Client: The target is a TfoX-like protein from Alphaproteobacteria: MAHTLSSLRNIGPSSAALLKEAGIETVADLREMGAADAYGRLKFMFPDRVSLNMLYALNGALADIPWRAITPEMRQVWRRQAGLED

The starting nanobody, numbered sequentially, is: QVQLQESGGGLVQPGGSLRLSCAASGRISRASVLGWFRQAPGKGREFVASIDWLNGGTDYTDSVKGRFTISRDNAKNTMYLQMNNLKPEDTATYYCARRRFTAYGLIPVNNHHWGQGTQVTVSS

Computed backbone of the complex, before any changes:
Amino acid sequence: MAHTLSSLRNIGPSSAALLKEAGIETVADLREMGAADAYGRLKFMFPDRVSLNMLYALNGALADIPWRAITPEMRQVWRRQAGLED
Amino acid sequence: QVQLQESGGGLVQPGGSLRLSCAASGRISRASVLGWFRQAPGKGREFVASIDWLNGGTDYTDSVKGRFTISRDNAKNTMYLQMNNLKPEDTATYYCARRRFTAYGLIPVNNHHWGQGTQVTVSS
């Protein structure tokens, strides 16, 4: 059985549920897709329920970086990777 | 990374039909959107149709609506394009590719992930 998404740091039950609704059901699915594309899929499907905090949470989860260690510079890099410049 | 291979092209008369296939080398994630694109000689690559692997939702460029049908077979990791009532204007090399998601819309994977494509020629 694949590890559940809620086992990742920064990913709570509500975020895990949105990921599952988008077809991203396991940690392996999320790693294969990557944070930028997963965020884009979620934002496309649920524009009113998905904020930039989800992008940062997904990147932190895959890199095993706790919320308190995420810097403004990291957030800017992740926004650029997701195509959200300006 | 999953590789995509196009097949099923050929030479047909106007009004004829062809079915294109896009076979993946492995499992396609349910979160994926795959698409067909085409390029006529001397022109840029243009979007033809796409299918959302999760829910089966489809989208088509206007010039093919009602004539082309995109479909999938999840068990075979294969996407299809049924092309009916073909016209000389449909003559092109057809490619399949995974689309990426952005806040501004869907985009294809970058150009170095394009395959050789499959040629569709509708006779003059």

Where does it sit?

Consultant: On a mostly helical surface, where acidic Glu25, Asp29, Glu32 and Asp37 and basic Arg41 accompany nonpolar Ala22, Gly23, Met33, Phe44 and Met45. Every structure here, and every gain, loss or tie, is a computed estimate, not a measurement.

Client: In the nanobody, CDR1's Arg30 salt-bridges target Glu25, while CDR2's Gly57 has no stable contact. Do arginine 30 to serine and glycine 57 to serine leave predicted binding unchanged?

Consultant: Yes, roughly, so the start remains the incumbent. Ser30 rests against target Gly23 and Ser57 stays free, suggesting the bridge is dispensable.

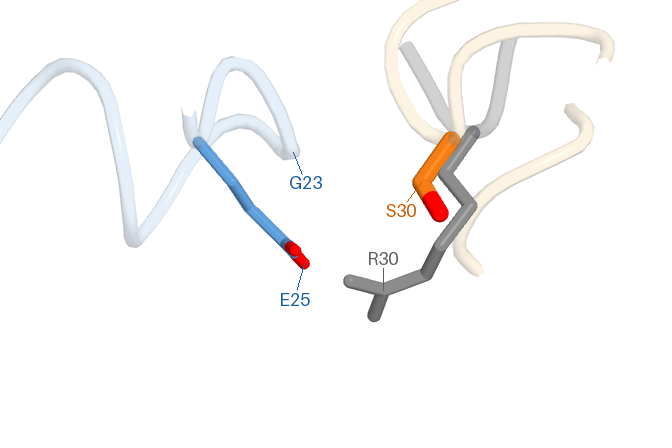
Arginine 30 to serine near target Gly23 and Glu25, with the old side chain gray, the new orange and target residues blue. Each close-up shows one of several predicted models, with close polar atoms joined by dashes; some don't hold up in repeat predictions, and the text doesn't count them.

Client: CDR2's Leu54 touches target Ala22, Arg41 and Met45; CDR3's Phe101 touches target Met33, Gly40 and Arg41. Is predicted binding gained or reduced with leucine 54 to tyrosine and phenylalanine 101 to tyrosine?

Consultant: Greatly reduced, with no reliable pose. Added bulk or polarity may disturb the packing, but either change could be responsible.

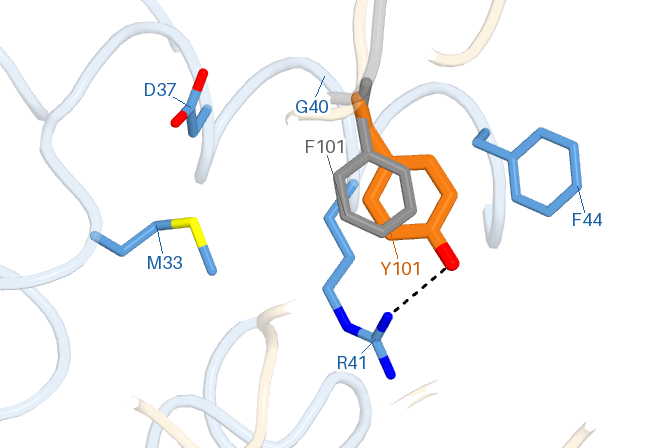
Phenylalanine 101 to tyrosine, with target Met33, Gly40, Arg41 and Phe44.

Client: CDR2's Asp52 salt-bridges target Arg41. Is the aspartate 52 to methionine variant predicted to bind worse than the incumbent?

Consultant: Yes, far worse, and its placement is uncertain. Neutral methionine cannot offset the arginine's charge, which probably costs an anchor.

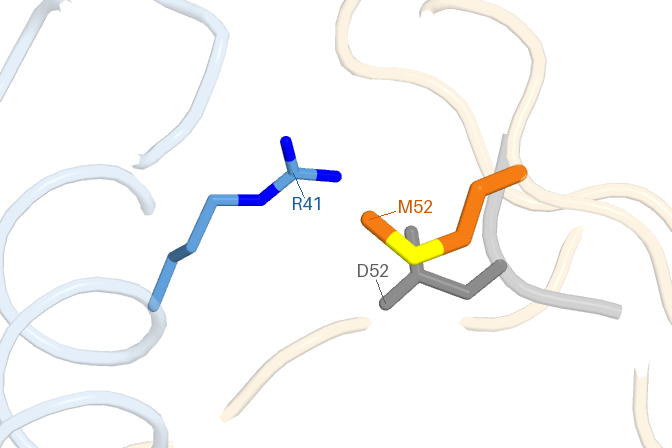
Aspartate 52 to methionine, with target Arg41.

Client: Phe101 lies against target Met33, Gly40 and Arg41, and CDR3's Tyr104 against target Leu84. Do phenylalanine 101 to tyrosine and tyrosine 104 to glycine leave predicted affinity intact?

Consultant: Yes, about intact; the incumbent stays. Tyr101 contacts target Gly40 and Phe44 and hydrogen-bonds to Arg41, while Gly104 only grazes Leu84. Tyrosine seems tolerable at 101, casting suspicion on Tyr54 earlier.

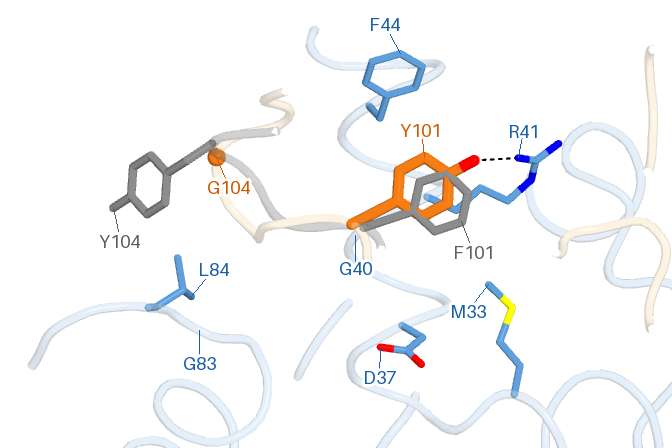
Phenylalanine 101 to tyrosine and tyrosine 104 to glycine, with target Gly40, Arg41, Phe44 and Leu84.

Client: Would arginine 30 to tyrosine, replacing the partner of target Glu25, disrupt modelled binding?

Consultant: Yes, it weakens, and no dependable pose emerges. Since serine was tolerated, the bulky ring is a likelier cause than the lost charge.

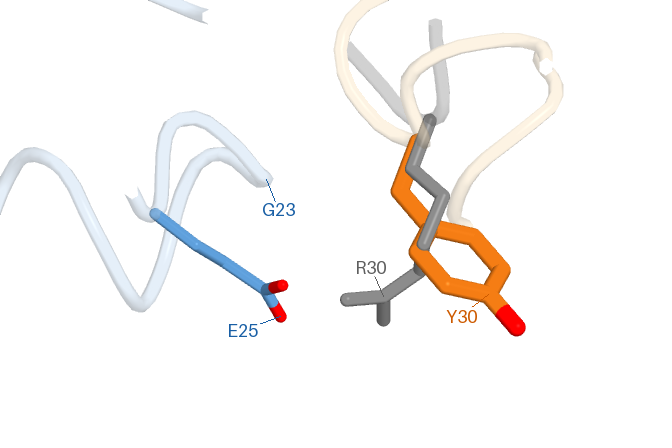
Arginine 30 to tyrosine, with target Gly23 and Glu25.

Client: Leu54 and Phe101 both pack around target Arg41. Is the variant with leucine 54 to glycine and phenylalanine 101 to tyrosine a poorer predicted binder?

Consultant: Yes, much poorer, with no convincing placement. Tyr101 was tolerated elsewhere, so I suspect the loss of leucine's nonpolar packing.

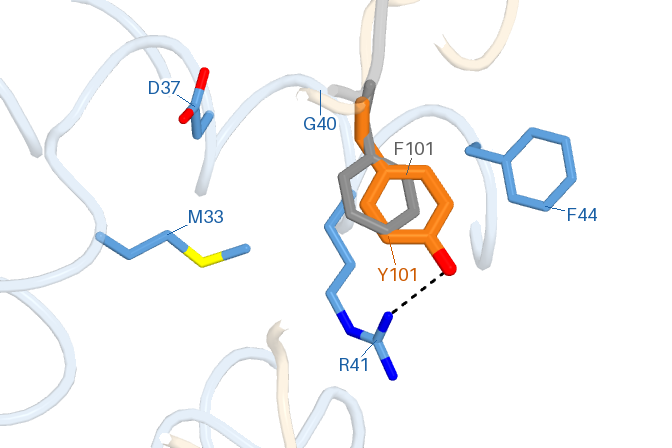
Phenylalanine 101 to tyrosine beside target Met33, Gly40, Arg41 and Phe44.

Client: Neither CDR1's Ser29 nor Gly57 holds a steady contact. Do serine 29 to isoleucine and glycine 57 to asparagine leave predicted binding unchanged?

Consultant: No, it rises, making this the incumbent. Neither new residue engages the target steadily, but binder Arg27 gains contact with target Ala28 and Glu32, and binder Gln1 a backbone hydrogen bond to Glu32. The loops may settle differently.

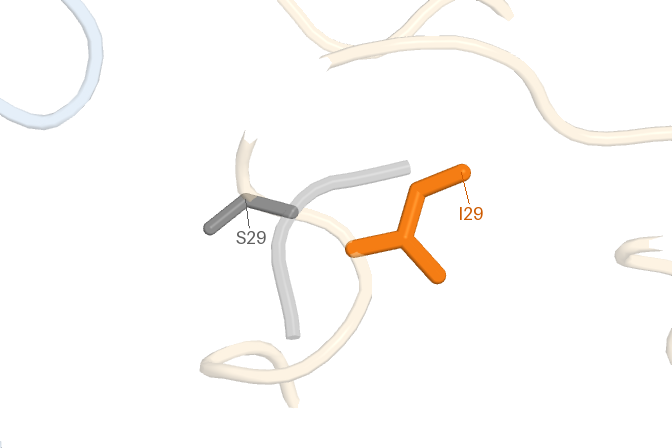
Serine 29 to isoleucine, with no target residue close enough to draw.

Client: CDR1's Arg27 now salt-bridges target Asp29 and Glu32, and Arg30 target Glu25. Is predicted binding gained or reduced with arginine 27 to leucine and arginine 30 to aspartate?

Consultant: Sharply reduced. Leu27 merely brushes target Ala28 and Asp29, and Asp30 finds no lasting partner. Removing two positive charges and adding a negative one probably suits this acidic patch badly.

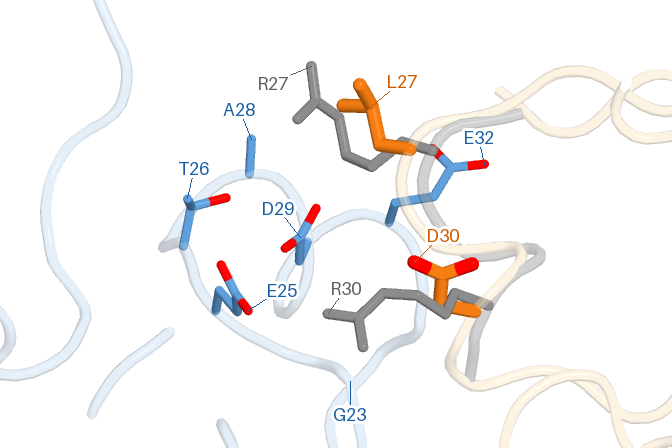
Arginine 27 to leucine and arginine 30 to aspartate, with target Glu25, Asp29 and Glu32.

Client: Beside Arg30's bridge to target Glu25, Ala31 touches target Gly23 and Met33. Is the variant with arginine 30 to serine and alanine 31 to methionine predicted to bind worse?

Consultant: Yes, worse. Met31 additionally reaches target Ile24, Asp29 and Arg41, but Ser30 sits free, binder Ile28 loses target Asp29, and Leu54 loses target Met45. The longer side chain may wedge its neighbours away.

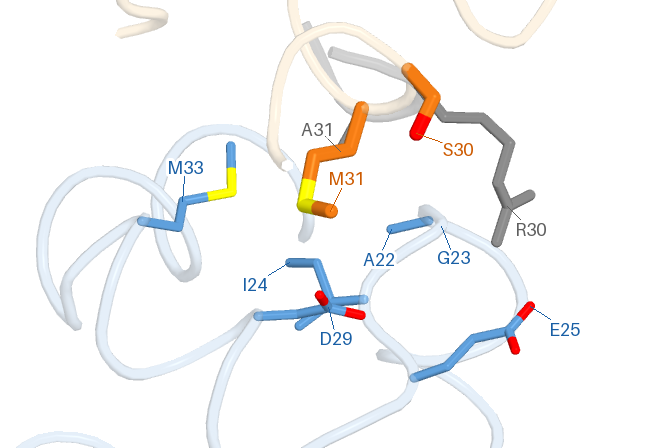
Alanine 31 to methionine and arginine 30 to serine, with target Gly23, Ile24, Asp29 and Met33.

Client: Does arginine 30 to serine alone, giving up target Glu25, leave the incumbent's predicted affinity intact?

Consultant: It actually increases, and this becomes the incumbent. Ser30 meets target Gly23, Ala31 forms a backbone-to-backbone hydrogen bond with that glycine, and Ile29 settles on target Asp29 and Glu32, though Gln1 and Arg27 shed their recent gains. A small residue apparently lets CDR1 nestle closer, at least alongside Ile29 and Asn57.

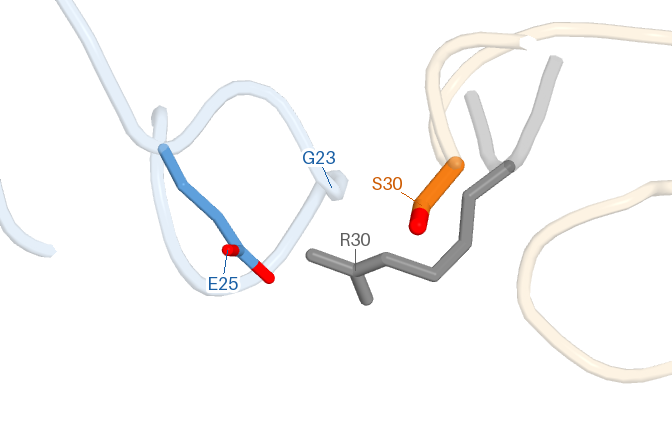
Arginine 30 to serine, with target Gly23 and Glu25.

Client: Ile29 now leans on target Asp29 and Glu32. Would isoleucine 29 to histidine disrupt modelled binding?

Consultant: Yes, severely. His29 hydrogen-bonds to target Asp29, and Ala31 and Leu54 pick up contacts, but Arg27's salt bridge and the hold of Ser30 and Ala31's backbone on target Gly23 disappear. The polar ring seems to displace the loop.

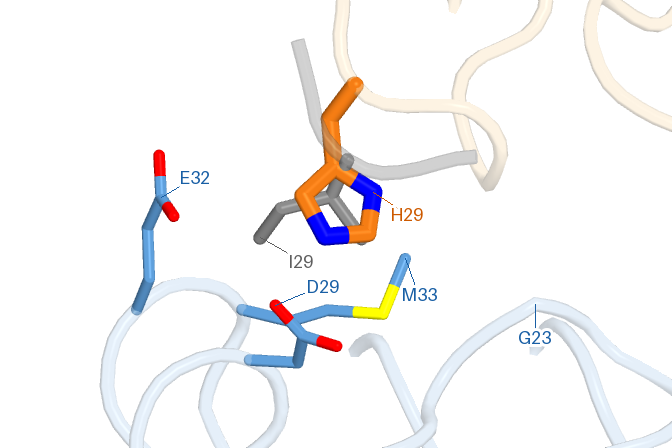
Isoleucine 29 to histidine, with target Gly23, Asp29 and Glu32.

Client: Ile29 has those same contacts, while CDR3's Ile107 has no stable one. Is the variant with isoleucine 29 to serine and isoleucine 107 to valine a poorer predicted binder?

Consultant: Yes, far poorer. Ser29 only skims target Gly23, and Val107 stays free. Lost packing at 29 is the likelier cause, though the changes aren't separated.

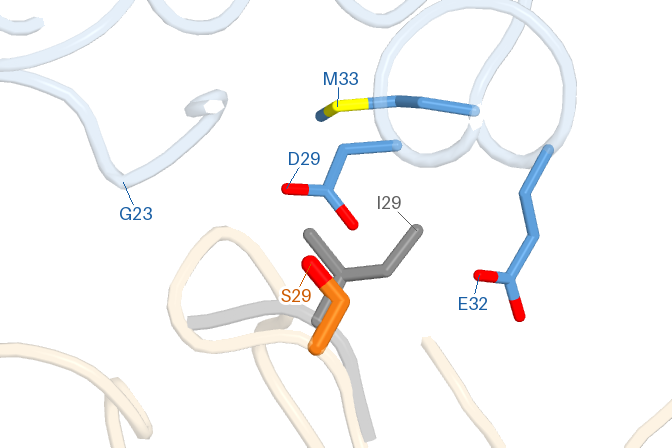
Isoleucine 29 to serine, with target Gly23, Asp29 and Glu32.

Client: Ser30 touches target Gly23, and Leu54 target Ala22 and Met45. Do serine 30 to arginine and leucine 54 to glutamate leave predicted binding unchanged?

Consultant: No, it falls. Arg30 regains target Glu25 and Arg27 packs more widely, but Ile29's contacts and Ala31's backbone bond vanish. Glu54 has only glancing contacts, including target Glu21 and Arg41. Both changes plausibly contribute, one shifting CDR1, the other putting charge by a nonpolar patch.

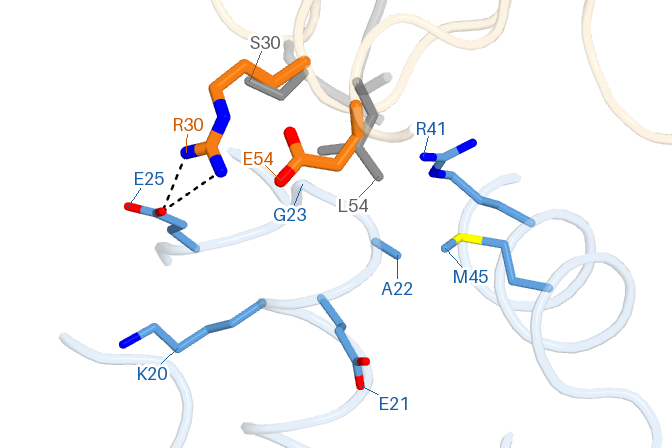
Leucine 54 to glutamate and serine 30 to arginine, with target Ala22, Glu25, Arg41 and Met45.

Client: CDR3's Arg99 and Val109 lack steady target contacts. Is predicted binding gained or reduced with arginine 99 to methionine and valine 109 to alanine?

Consultant: Gained, so both enter the incumbent. Neither new residue holds onto the target, leaving the improvement unexplained by contacts.

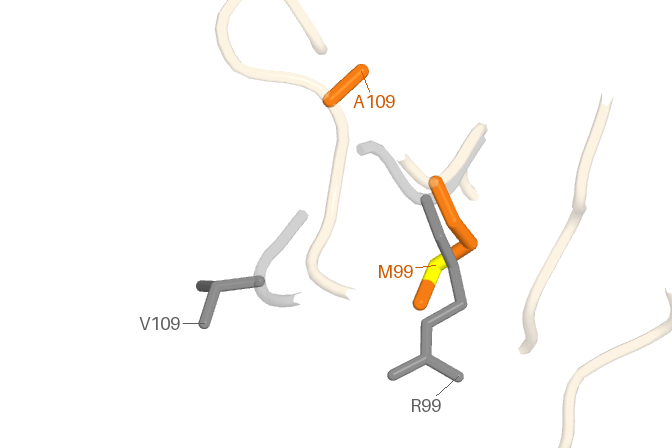
Valine 109 to alanine and arginine 99 to methionine, with the old binder laid onto the new pose and no target residue near enough to draw.

Client: Leu54 covers target Ala22, Arg41 and Met45. Is the leucine 54 to proline variant predicted to bind worse?

Consultant: Yes, much worse, with no trustworthy pose. Proline probably lacks leucine's reach and may also distort CDR2.

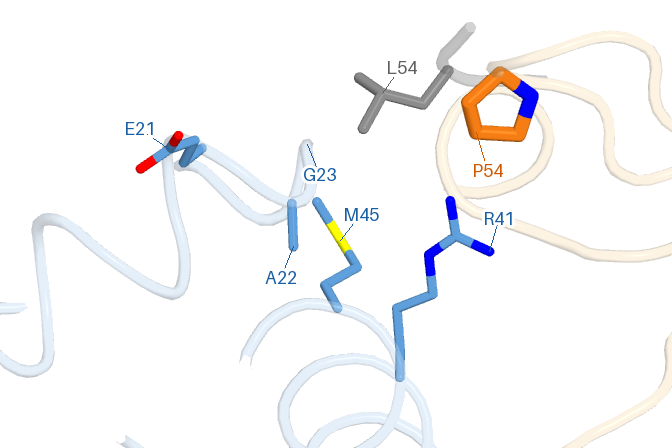
Leucine 54 to proline, with target Ala22, Arg41 and Met45.

Client: Asp52 still pairs with target Arg41. Does aspartate 52 to histidine leave predicted affinity intact?

Consultant: No, it drops steeply, and the pose is unresolved. As with methionine, the missing negative charge is the likely reason.

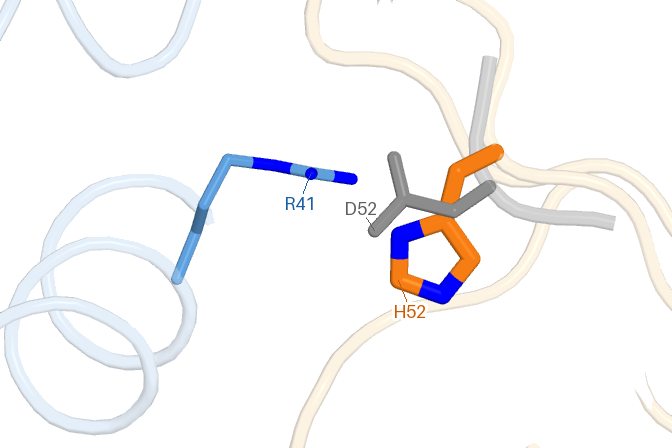
Aspartate 52 to histidine, with target Arg41.

Client: Which design is best overall?

Consultant: The one carrying Ile29, Ser30, Asn57, Met99 and Ala109. It is predicted to bind far better than the start, with moderate confidence in its interface: QVQLQESGGGLVQPGGSLRLSCAASGRIISASVLGWFRQAPGKGREFVASIDWLNGNTDYTDSVKGRFTISRDNAKNTMYLQMNNLKPEDTATYYCARMRFTAYGLIPANNHHWGQGTQVTVSS

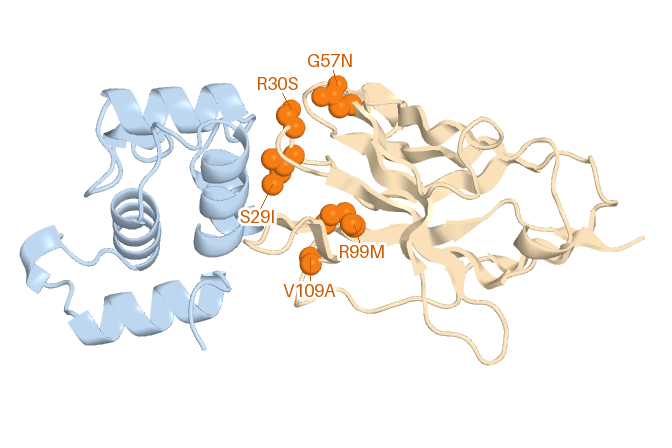
The final complex, target pale blue and binder pale orange, with side chains that differ from the start as orange spheres.

Client: What does this target want from a binder?

Consultant: The predictions favor surrounding target Arg41 with a negative charge at binder position 52, leucine at 54 reaching target Ala22 and Met45, and an aromatic ring at 101 against target Gly40 and Phe44. In CDR1 they favor arginine at 27 for target Asp29, a branched nonpolar residue at 29, and small residues at 30 and 31 that let the backbone meet target Gly23.

They argue against removing the charge at 52, polar residues at 29, tyrosine at 30 and, less certainly, bulk at 31 or stripping CDR1 of positive charge. Every variant replacing Leu54 fares worse, so avoid tyrosine, glycine, glutamate and proline there.